The target was the bacterial HTH-type transcriptional repressor AseR: MNRAERDKYETRTKVLKALAHPARLKLVDVLAEHEEVCVCDLTETIGMDMSTVSRHLTQLKNAGIVESDKRGQMVFYRLRVKCLKSLFGCIESVVKCNVDKQLNVLS

The starting design was a 90-residue minibinder: PDSSLVRRLREAFDAFFRAVDESYRDDGEGSPEYLRARARLDALFREAGVPPSVYFLFVPAIDDPNADVADFADDFTEDQLAMMRAIRAL

In silico complex, binder last:
Amino acid sequence: MNRAERDKYETRTKVLKALAHPARLKLVDVLAEHEEVCVCDLTETIGMDMSTVSRHLTQLKNAGIVESDKRGQMVFYRLRVKCLKSLFGCIESVVKCNVDKQLNVLS
Amino acid sequence: PDSSLVRRLREAFDAFFRAVDESYRDDGEGSPEYLRARARLDALFREAGVPPSVYFLFVPAIDDPNADVADFADDFTEDQLAMMRAIRAL
Repeated sequence: MNRAERDKYETRTKVLKALAHPARLKLVDVLAEHEEVCVCDLTETIGMDMSTVSRHLTQLKNAGIVESDKRGQMVFYRLRVKCLKSLFGCIESVVKCNVDKQLNVLS
Repeated sequence: PDSSLVRRLREAFDAFFRAVDESYRDDGEGSPEYLRARARLDALFREAGVPPSVYFLFVPAIDDPNADVADFADDFTEDQLAMMRAIRAL
């Protein structure tokens, strides 16, 4: 693999690593359902304290998945890329296939 | 800013970020590692005079490489902003 090809896959990996946490997947789902959400509302939905949610959101922002807008003491977040919903659908399909395969083996 | 406090805050944030990042693997937010790191941050913020209501603003201020500390000027004292800048520099 040459340097240009390695850089391409490393860039893709950084985005995927930012998504590889249950809390961050849930945050993306919540942001996909709403145009903008403040950190305080996200903490209520996720059930985590504001500093913990802020760490997760900063990791998503650093990967380019979300963007933020500070309005006084409130920080609002929104998705930059709405197509992640389709990616999650593909992931759910993989999960379903794995369950179906297990049931076939047991039958 | 107090160089000892700045260094202790940097270390406490690193421990907190690690505990958050790894919360899924074993024990989640109820893990001893998470609870210890959170308690340490709370104690250091109290020493620094930072009100609990704005603790979460330190996270983007020090963890986002593109953050501008000046954007937080309305939420913190000049000493606290200088501390924030010093933490970022470590």

The site centred on the AseR helix running from Met50 to Asn62, with Arg55 in the middle. On one side lay the target's His21, Pro22 and Asp49, and on the other its Val39, Lys70 and Gln73. The binder covered the central helix with its own helices 1 and 3, while helix 2 reached target Asp49 and helix 4 met target Lys70. Every structure and every change in binding described here was computed, not measured in the lab.

## Trial 1: F72Y

One would expect the F72Y variant to bind more tightly than the starting design. Binder Phe72, on helix 4, lay against target Lys70, and tyrosine did the same. A ring with a polar edge may suit a lysine neighbour better, but no new hydrogen bond appeared to explain the gain. This variant became the working design.

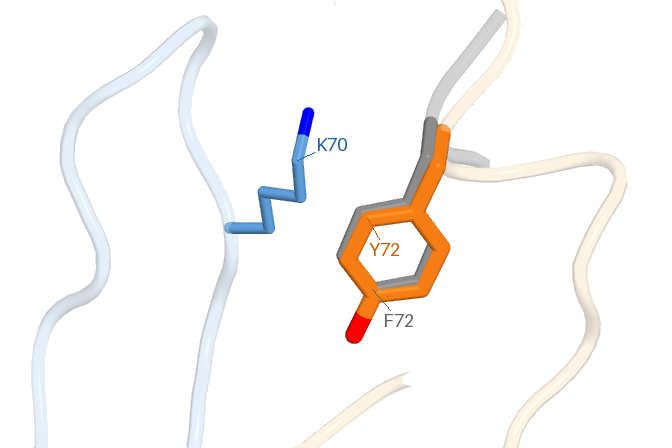
F72Y beside target Lys70, with the old side chain in gray, the new one in orange and target residues in blue. Dashes in these pictures mark polar contacts in a single prediction; the text goes by what most predictions agree on, which may be fewer bonds.

## Trial 2: D21H

The predicted effect of D21H was a large drop in binding. Asp21, on binder helix 1, had formed a salt bridge with target Arg55, and with histidine there the binder had no reliable placement. Losing the negative charge and adding a bulky ring probably both hurt. Asp21 stayed.

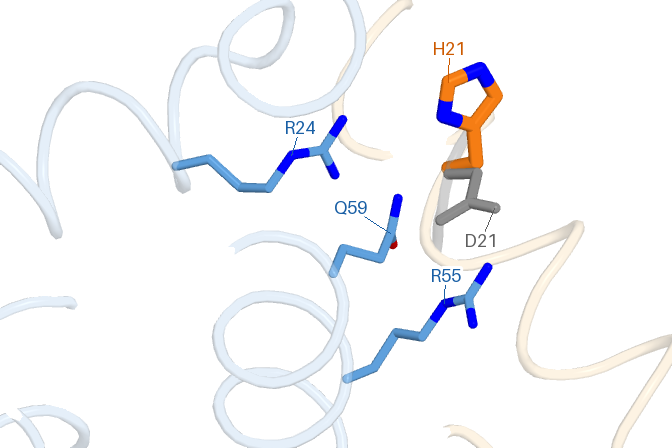
D21H laid onto the earlier pose, near target Arg24, Arg55 and Gln59.

## Trial 3: A37V+V54A+F56Y

The binder with A37V+V54A+F56Y was predicted to be comparable to the working design. On helix 3, Tyr56 kept phenylalanine's packing against target Val39 and Met50 and added a hydrogen bond to the backbone of target Gln73. However, shortening binder Val54 removed a glancing contact with that glutamine, and binder Leu57 left target Lys70. Binder position 37 had no lasting contact either way. Gains and losses may have cancelled, and the swaps were not kept.

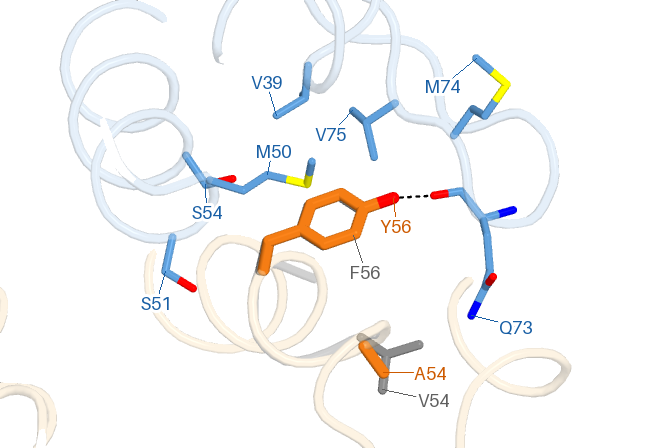
F56Y and V54A with target Val39, Met50 and Gln73.

## Trial 4: V20Y+D63P+P65Q

Computationally, V20Y+D63P+P65Q bound far less well than the working design, and no dependable complex emerged. Binder Val20 had nestled against target Thr52, Arg55 and His56, where tyrosine may be too large. Binder Asp63 had paired with target Arg55, and proline would remove that charge and could distort the end of helix 3. Binder Pro65 had only grazed target Asn62. The first two swaps are the likelier causes, though neither was isolated, and all three were dropped.

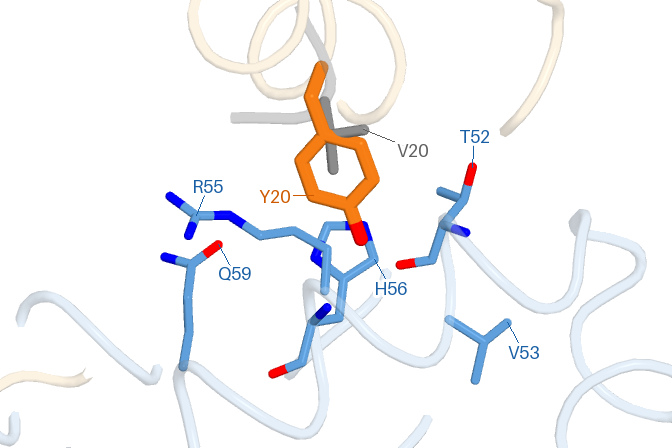
V20Y laid onto the earlier pose, among target Thr52, Arg55 and His56.

## Trial 5: Y24S+F56M+Y72Q

My expectation from the modelling was that Y24S+F56M+Y72Q would weaken binding severely. Three binder rings went at once: Tyr24 from target His21 and Pro22, Phe56 from target Val39 and Met50, and Tyr72 from target Lys70. The variant could not be placed with confidence, perhaps because smaller or more flexible side chains could not replace so much packing surface. The working design stood.

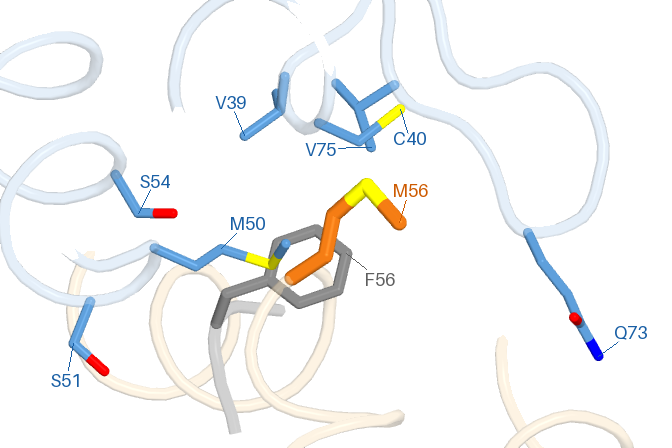
F56M near target Val39, Met50 and Val75.

## Trial 6: D21N

Once D21N was introduced, the modelled interaction weakened. Binder Asn21 hydrogen-bonded to target Arg24 in place of the salt bridge to Arg55, and binder Phe56 gained a backbone hydrogen bond with target Ser51. Asparagine is nearly the same size as aspartate, so this result, together with the histidine one, suggests that the charge mattered. Asp21 was retained.

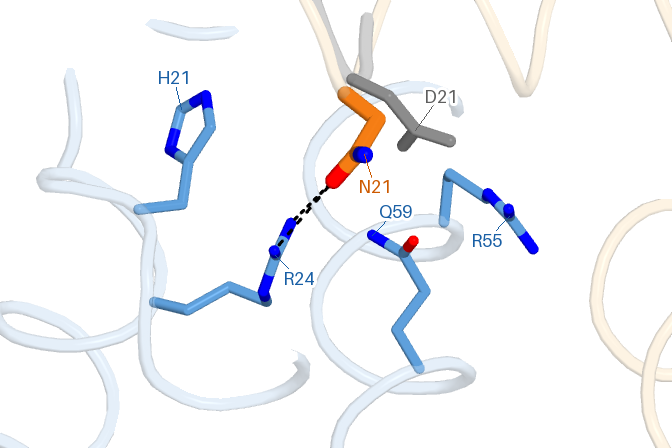
D21N with target His21, Arg24, Arg55 and Gln59.

## Trial 7: R38K+V54T+F56Y

One would expect R38K+V54T+F56Y to bind about as tightly as the working design. On helix 2, Lys38 preserved arginine's salt bridge to target Asp49 but not its hydrogen bond to Ser51. Binder Tyr56 stayed on target Met50, left Val39, and made backbone-mediated hydrogen bonds with Ser54 and Gln73. Binder Thr54 made no lasting contact, and binder Leu57 and Asp71 both released target Lys70. The exchange seems to have been even, and nothing was carried forward.

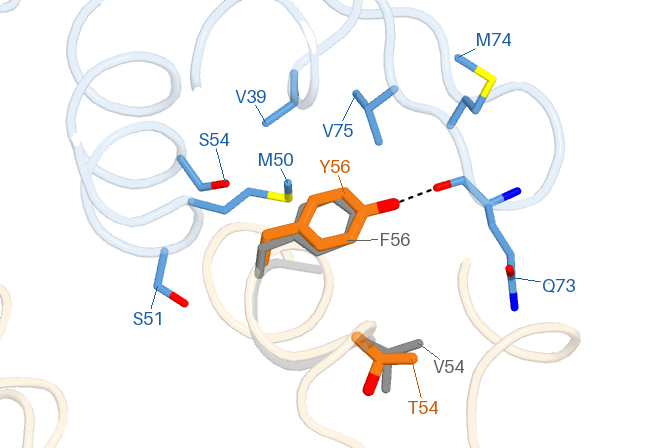
F56Y and V54T near target Met50, Ser54 and Gln73.

## Trial 8: F16N+R38T+V59L

For F16N+R38T+V59L, the computed change in binding was a steep decrease. All three original residues had touched target Ser51, with binder Phe16 also on target Thr52, Arg38 on target Asp49, and Val59 on target Ser54 and Arg55. Removing a ring and a charge while enlarging the valine plausibly spoiled the fit along the central helix. No trustworthy structure was available to separate these effects, and the swaps were discarded.

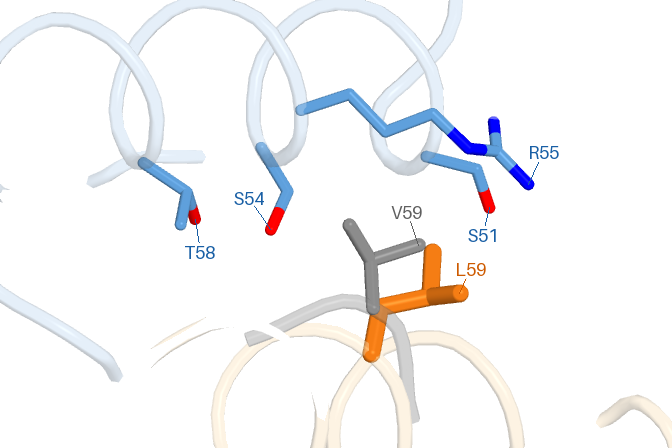
V59L beside target Ser51, Ser54, Arg55 and Thr58.

## Trial 9: Y55Q+P60I+A61I

Y55Q+P60I+A61I gave a stronger predicted binder than the working design. All three swaps sat on helix 3. Binder Pro60 had only skimmed target Ser54 and Thr58, whereas Ile60 packed against that serine. Binder position 55 still just brushed target Ser51, and position 61 stayed out of contact. Nearby, binder Asp64 gained packing on target Thr58, while binder Val59 left target Ser54 and Arg55, and Leu57 left target Lys70.

Replacing the proline may have both steadied the helix and added useful nonpolar surface, but that swap was never tested alone. All three entered the working design.

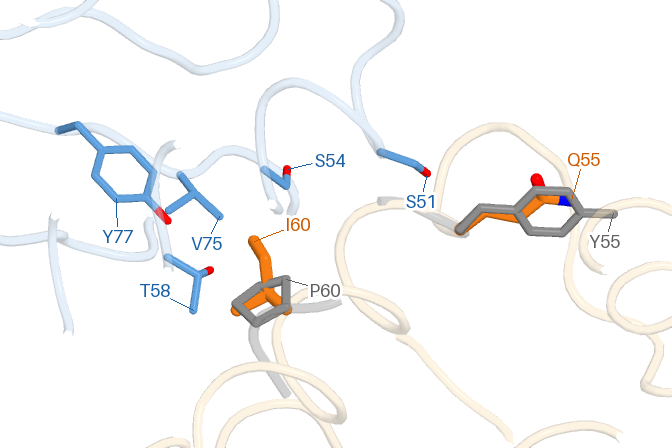
P60I and Y55Q with target Ser51, Ser54, Thr58 and Val75.

## Trial 10: F16L+V20E+Y72R

In the computation, F16L+V20E+Y72R compared very unfavorably with the working design and found no convincing position on AseR. Binder Glu20 would put a charge where valine had packed against target Thr52, Arg55 and His56. Leu16 would offer target Ser51 and Thr52 less surface than phenylalanine, and Arg72 would bring a like charge to target Lys70. Any of these could have contributed, and none was kept.

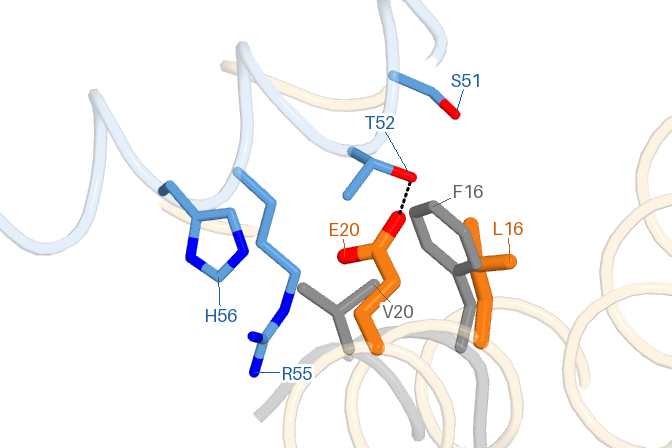
V20E and F16L near target Ser51, Thr52, Arg55 and His56.

## Trial 11: R38K+I61A+P65E

My reading of the prediction was that R38K+I61A+P65E strengthened binding. In the loop after helix 3, Glu65 packed against target Asn62 and made a backbone hydrogen bond with it, where proline had hardly reached. Binder Lys38 touched target Asp49 without arginine's salt bridge, and position 61 returned to alanine, still out of contact. Elsewhere, binder Asp21 gained a salt bridge to target Arg24, Asp63 a hydrogen bond to target Gln59, and Val20 a backbone hydrogen bond with target His21, although Asp64 left target Thr58.

Freeing the loop from proline may have let the binder settle better, though the credit cannot be divided among the swaps. This became the working design.

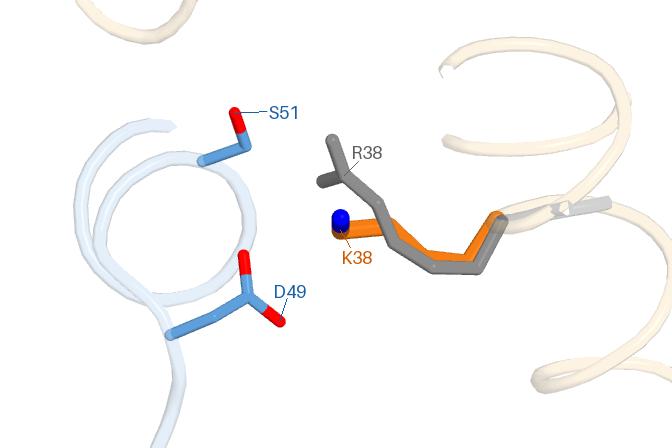
R38K beside target Asp49 and Ser51.

## Trial 12: L57Y+D63W+D71Q

With L57Y+D63W+D71Q in place, the predicted interaction weakened sharply. Binder Trp63 still lay on target Arg55 but lacked aspartate's salt bridge to it, along with the hydrogen bond to Gln59 and the packing on Thr58. Binder Gln71 lost the backbone hydrogen bond with target Lys70, and Phe56 slipped off target Val39. Binder Tyr57 added contact with target Val75 and a hydrogen bond to the Gln73 backbone, apparently too little to compensate. The set was rejected.

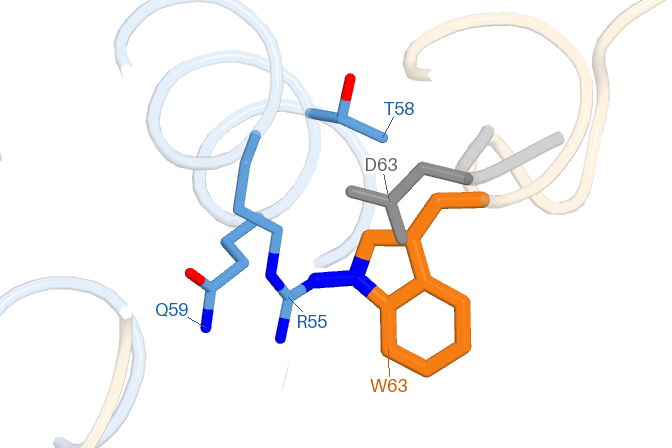
D63W with target Arg55, Thr58 and Gln59.

## Trial 13: F17L+D63L+D71L

One would expect F17L+D63L+D71L to bind much more weakly than the working design. Binder Leu17 still touched target Arg55, and Leu71 kept the backbone hydrogen bond with target Lys70. Leu63 preserved the packing on target Arg55 and Thr58 but could make neither the salt bridge nor the hydrogen bond to Gln59. Binder Val59 also left target Ser51. With so much packing intact, the lost acid at 63 is my main suspect, although position 71 lost its charge too. These swaps were set aside.

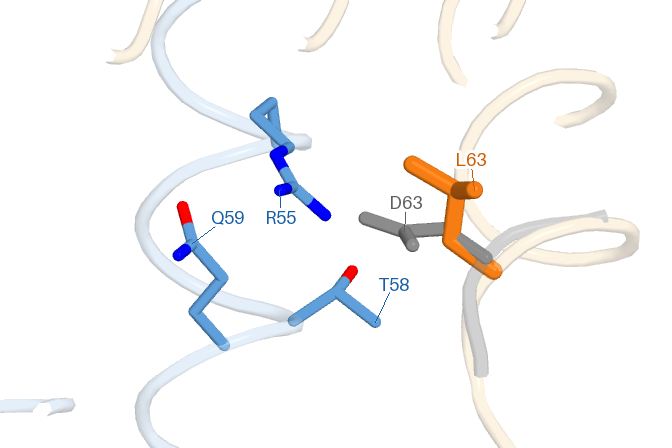
D63L against target Arg55, Thr58 and Gln59.

## Trial 14: V20A+Y24M+E65D

The computed change for V20A+Y24M+E65D was essentially none. Binder Ala20 kept the backbone hydrogen bond with target His21 but gave up valine's packing. Binder Met24 held target His21 and Pro22 while losing Ala23 and Met48. Asp65 engaged target Asn62 as glutamate had, and binder Lys38 formed a salt bridge with target Asp49, possibly offsetting the losses. Position 20 thus seemed to tolerate a smaller side chain, but the working design was unchanged.

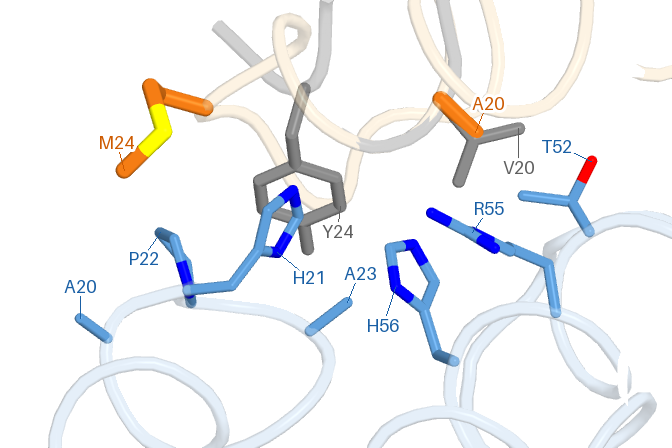
V20A and Y24M near target His21, Pro22, Thr52 and His56.

## Trial 15: E29D+F45L+Q55Y

The binder with E29D+F45L+Q55Y was a predicted match for the working design. Loop residue Asp29 just reached target Gly47, where glutamate had held no steady contact. Binder position 45 stayed off the target, and position 55 grazed target Ser51 as either residue. These positions looked peripheral, which also hints that Y55Q contributed little in trial 9. None of the swaps was adopted.

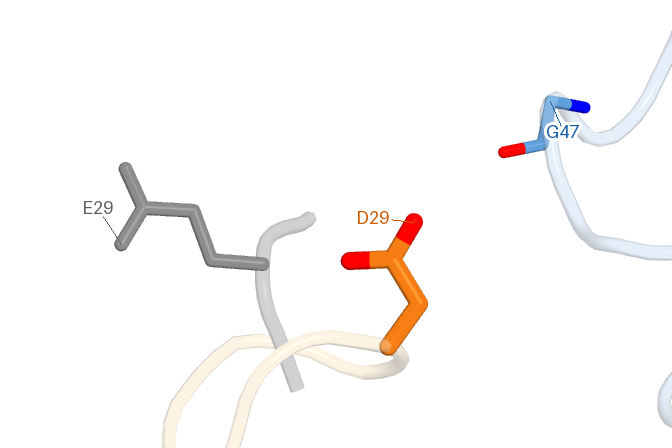
E29D near target Gly47, with the old binder laid onto the new pose.

## Trial 16: A15L+Y24E+F56H

Computationally, A15L+Y24E+F56H bound about as well as the working design. Binder His56 stayed on target Met50, lost Val39 and hydrogen-bonded to the Gln73 backbone. Binder Glu24 surrendered tyrosine's broad packing for a faint touch on target Pro22, and position 15 remained out of contact. Target Asp49 gained a salt bridge from binder Lys38 and lost a hydrogen bond from binder Tyr34. The ring at 24 appeared dispensable here, but the swaps were not retained.

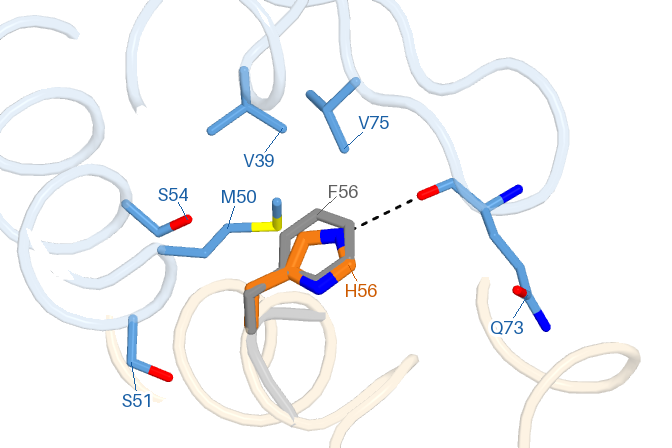
F56H with target Val39, Met50 and Gln73.

## Trial 17: F17E+F56M+D71Q

Going by the model, I would say F17E+F56M+D71Q weakened binding greatly. Binder Phe17 had lain against target Arg55, which glutamate scarcely reached despite its complementary charge, and binder Asp21 lost its salt bridge to that arginine. Backbone hydrogen bonds from binder positions 20 and 71 to target His21 and Lys70 also went, as did Val59's contact with target Ser51.

Binder Met56 kept phenylalanine's partners and added target Val75, while binder Phe13 and Phe16 picked up contacts with Arg55. The damage may therefore have come from rearrangement around the arginine, though no swap was isolated. The variant was dropped.

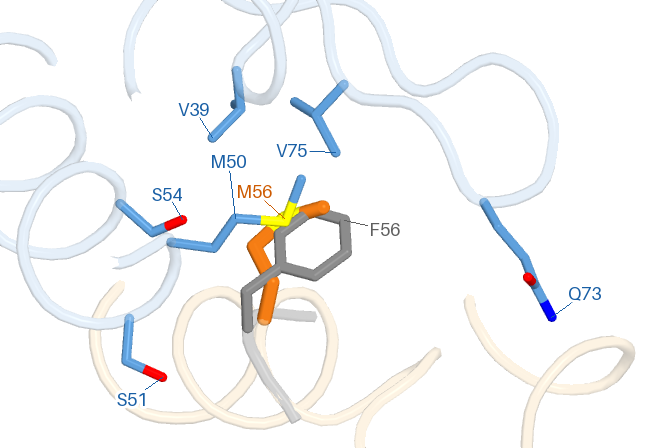
F56M among target Val39, Met50 and Val75.

## Trial 18: F56V

Once F56V was made, the predicted interaction weakened. Binder Val56 reached target Met50 but not Val39. Binder Val59 left target Ser51 and Asp63 lost its hydrogen bond to target Gln59, although Glu29 gained contact with target Met48. Tyrosine and histidine had also lost Val39 in variants that held level, so the likelier problem was replacing a broad ring with a short, branched side chain. Phe56 stayed.

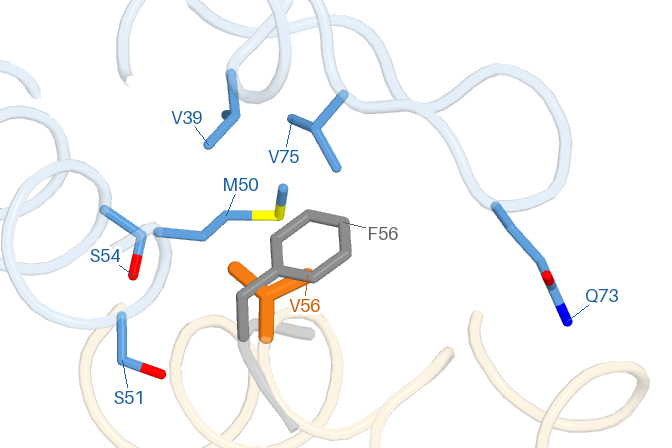
F56V near target Val39, Met50 and Ser51.

## The overall best

The best design was the one from trial 11: PDSSLVRRLREAFDAFFRAVDESYRDDGEGSPEYLRAKARLDALFREAGVPPSVQFLFVIAIDDENADVADYADDFTEDQLAMMRAIRAL

It differed from the start by R38K+Y55Q+P60I+P65E+F72Y and was predicted to bind far better, with a confidently modelled interface.

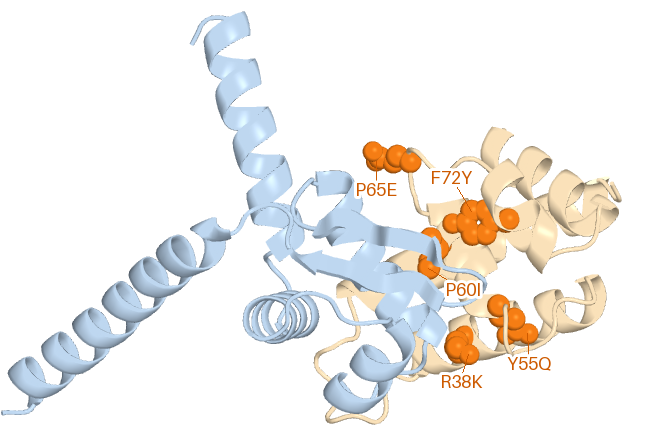
The whole final complex, with AseR in pale blue, the binder in pale orange and side chains that differ from the start as orange spheres.

## What AseR wants from a binder

The predictions favor acids on both sides of target Arg55, at binder positions 21 and 63, with Phe17 packed against the arginine. The evidence is firmest for Asp21, which was changed alone. They also favor a small nonpolar residue at binder position 20 and a ring at 56 over target Met50, where phenylalanine, tyrosine and histidine all served. Beside target Lys70, they prefer tyrosine to phenylalanine at 72. Ile60 against target Ser54 and Val75, and Glu65 against target Asn62, each replaced a proline in an improved variant, though always with other swaps. Binder positions 24, 29, 54 and 55 looked more forgiving, and either arginine or lysine served at 38 opposite target Asp49.

The predictions argue against neutralizing Asp21 or shrinking position 56 to valine. With less certainty, since the swaps came in groups, they also disfavor removing Asp63 or Asp71, replacing Phe16 or Phe17, and putting bulk or charge at position 20.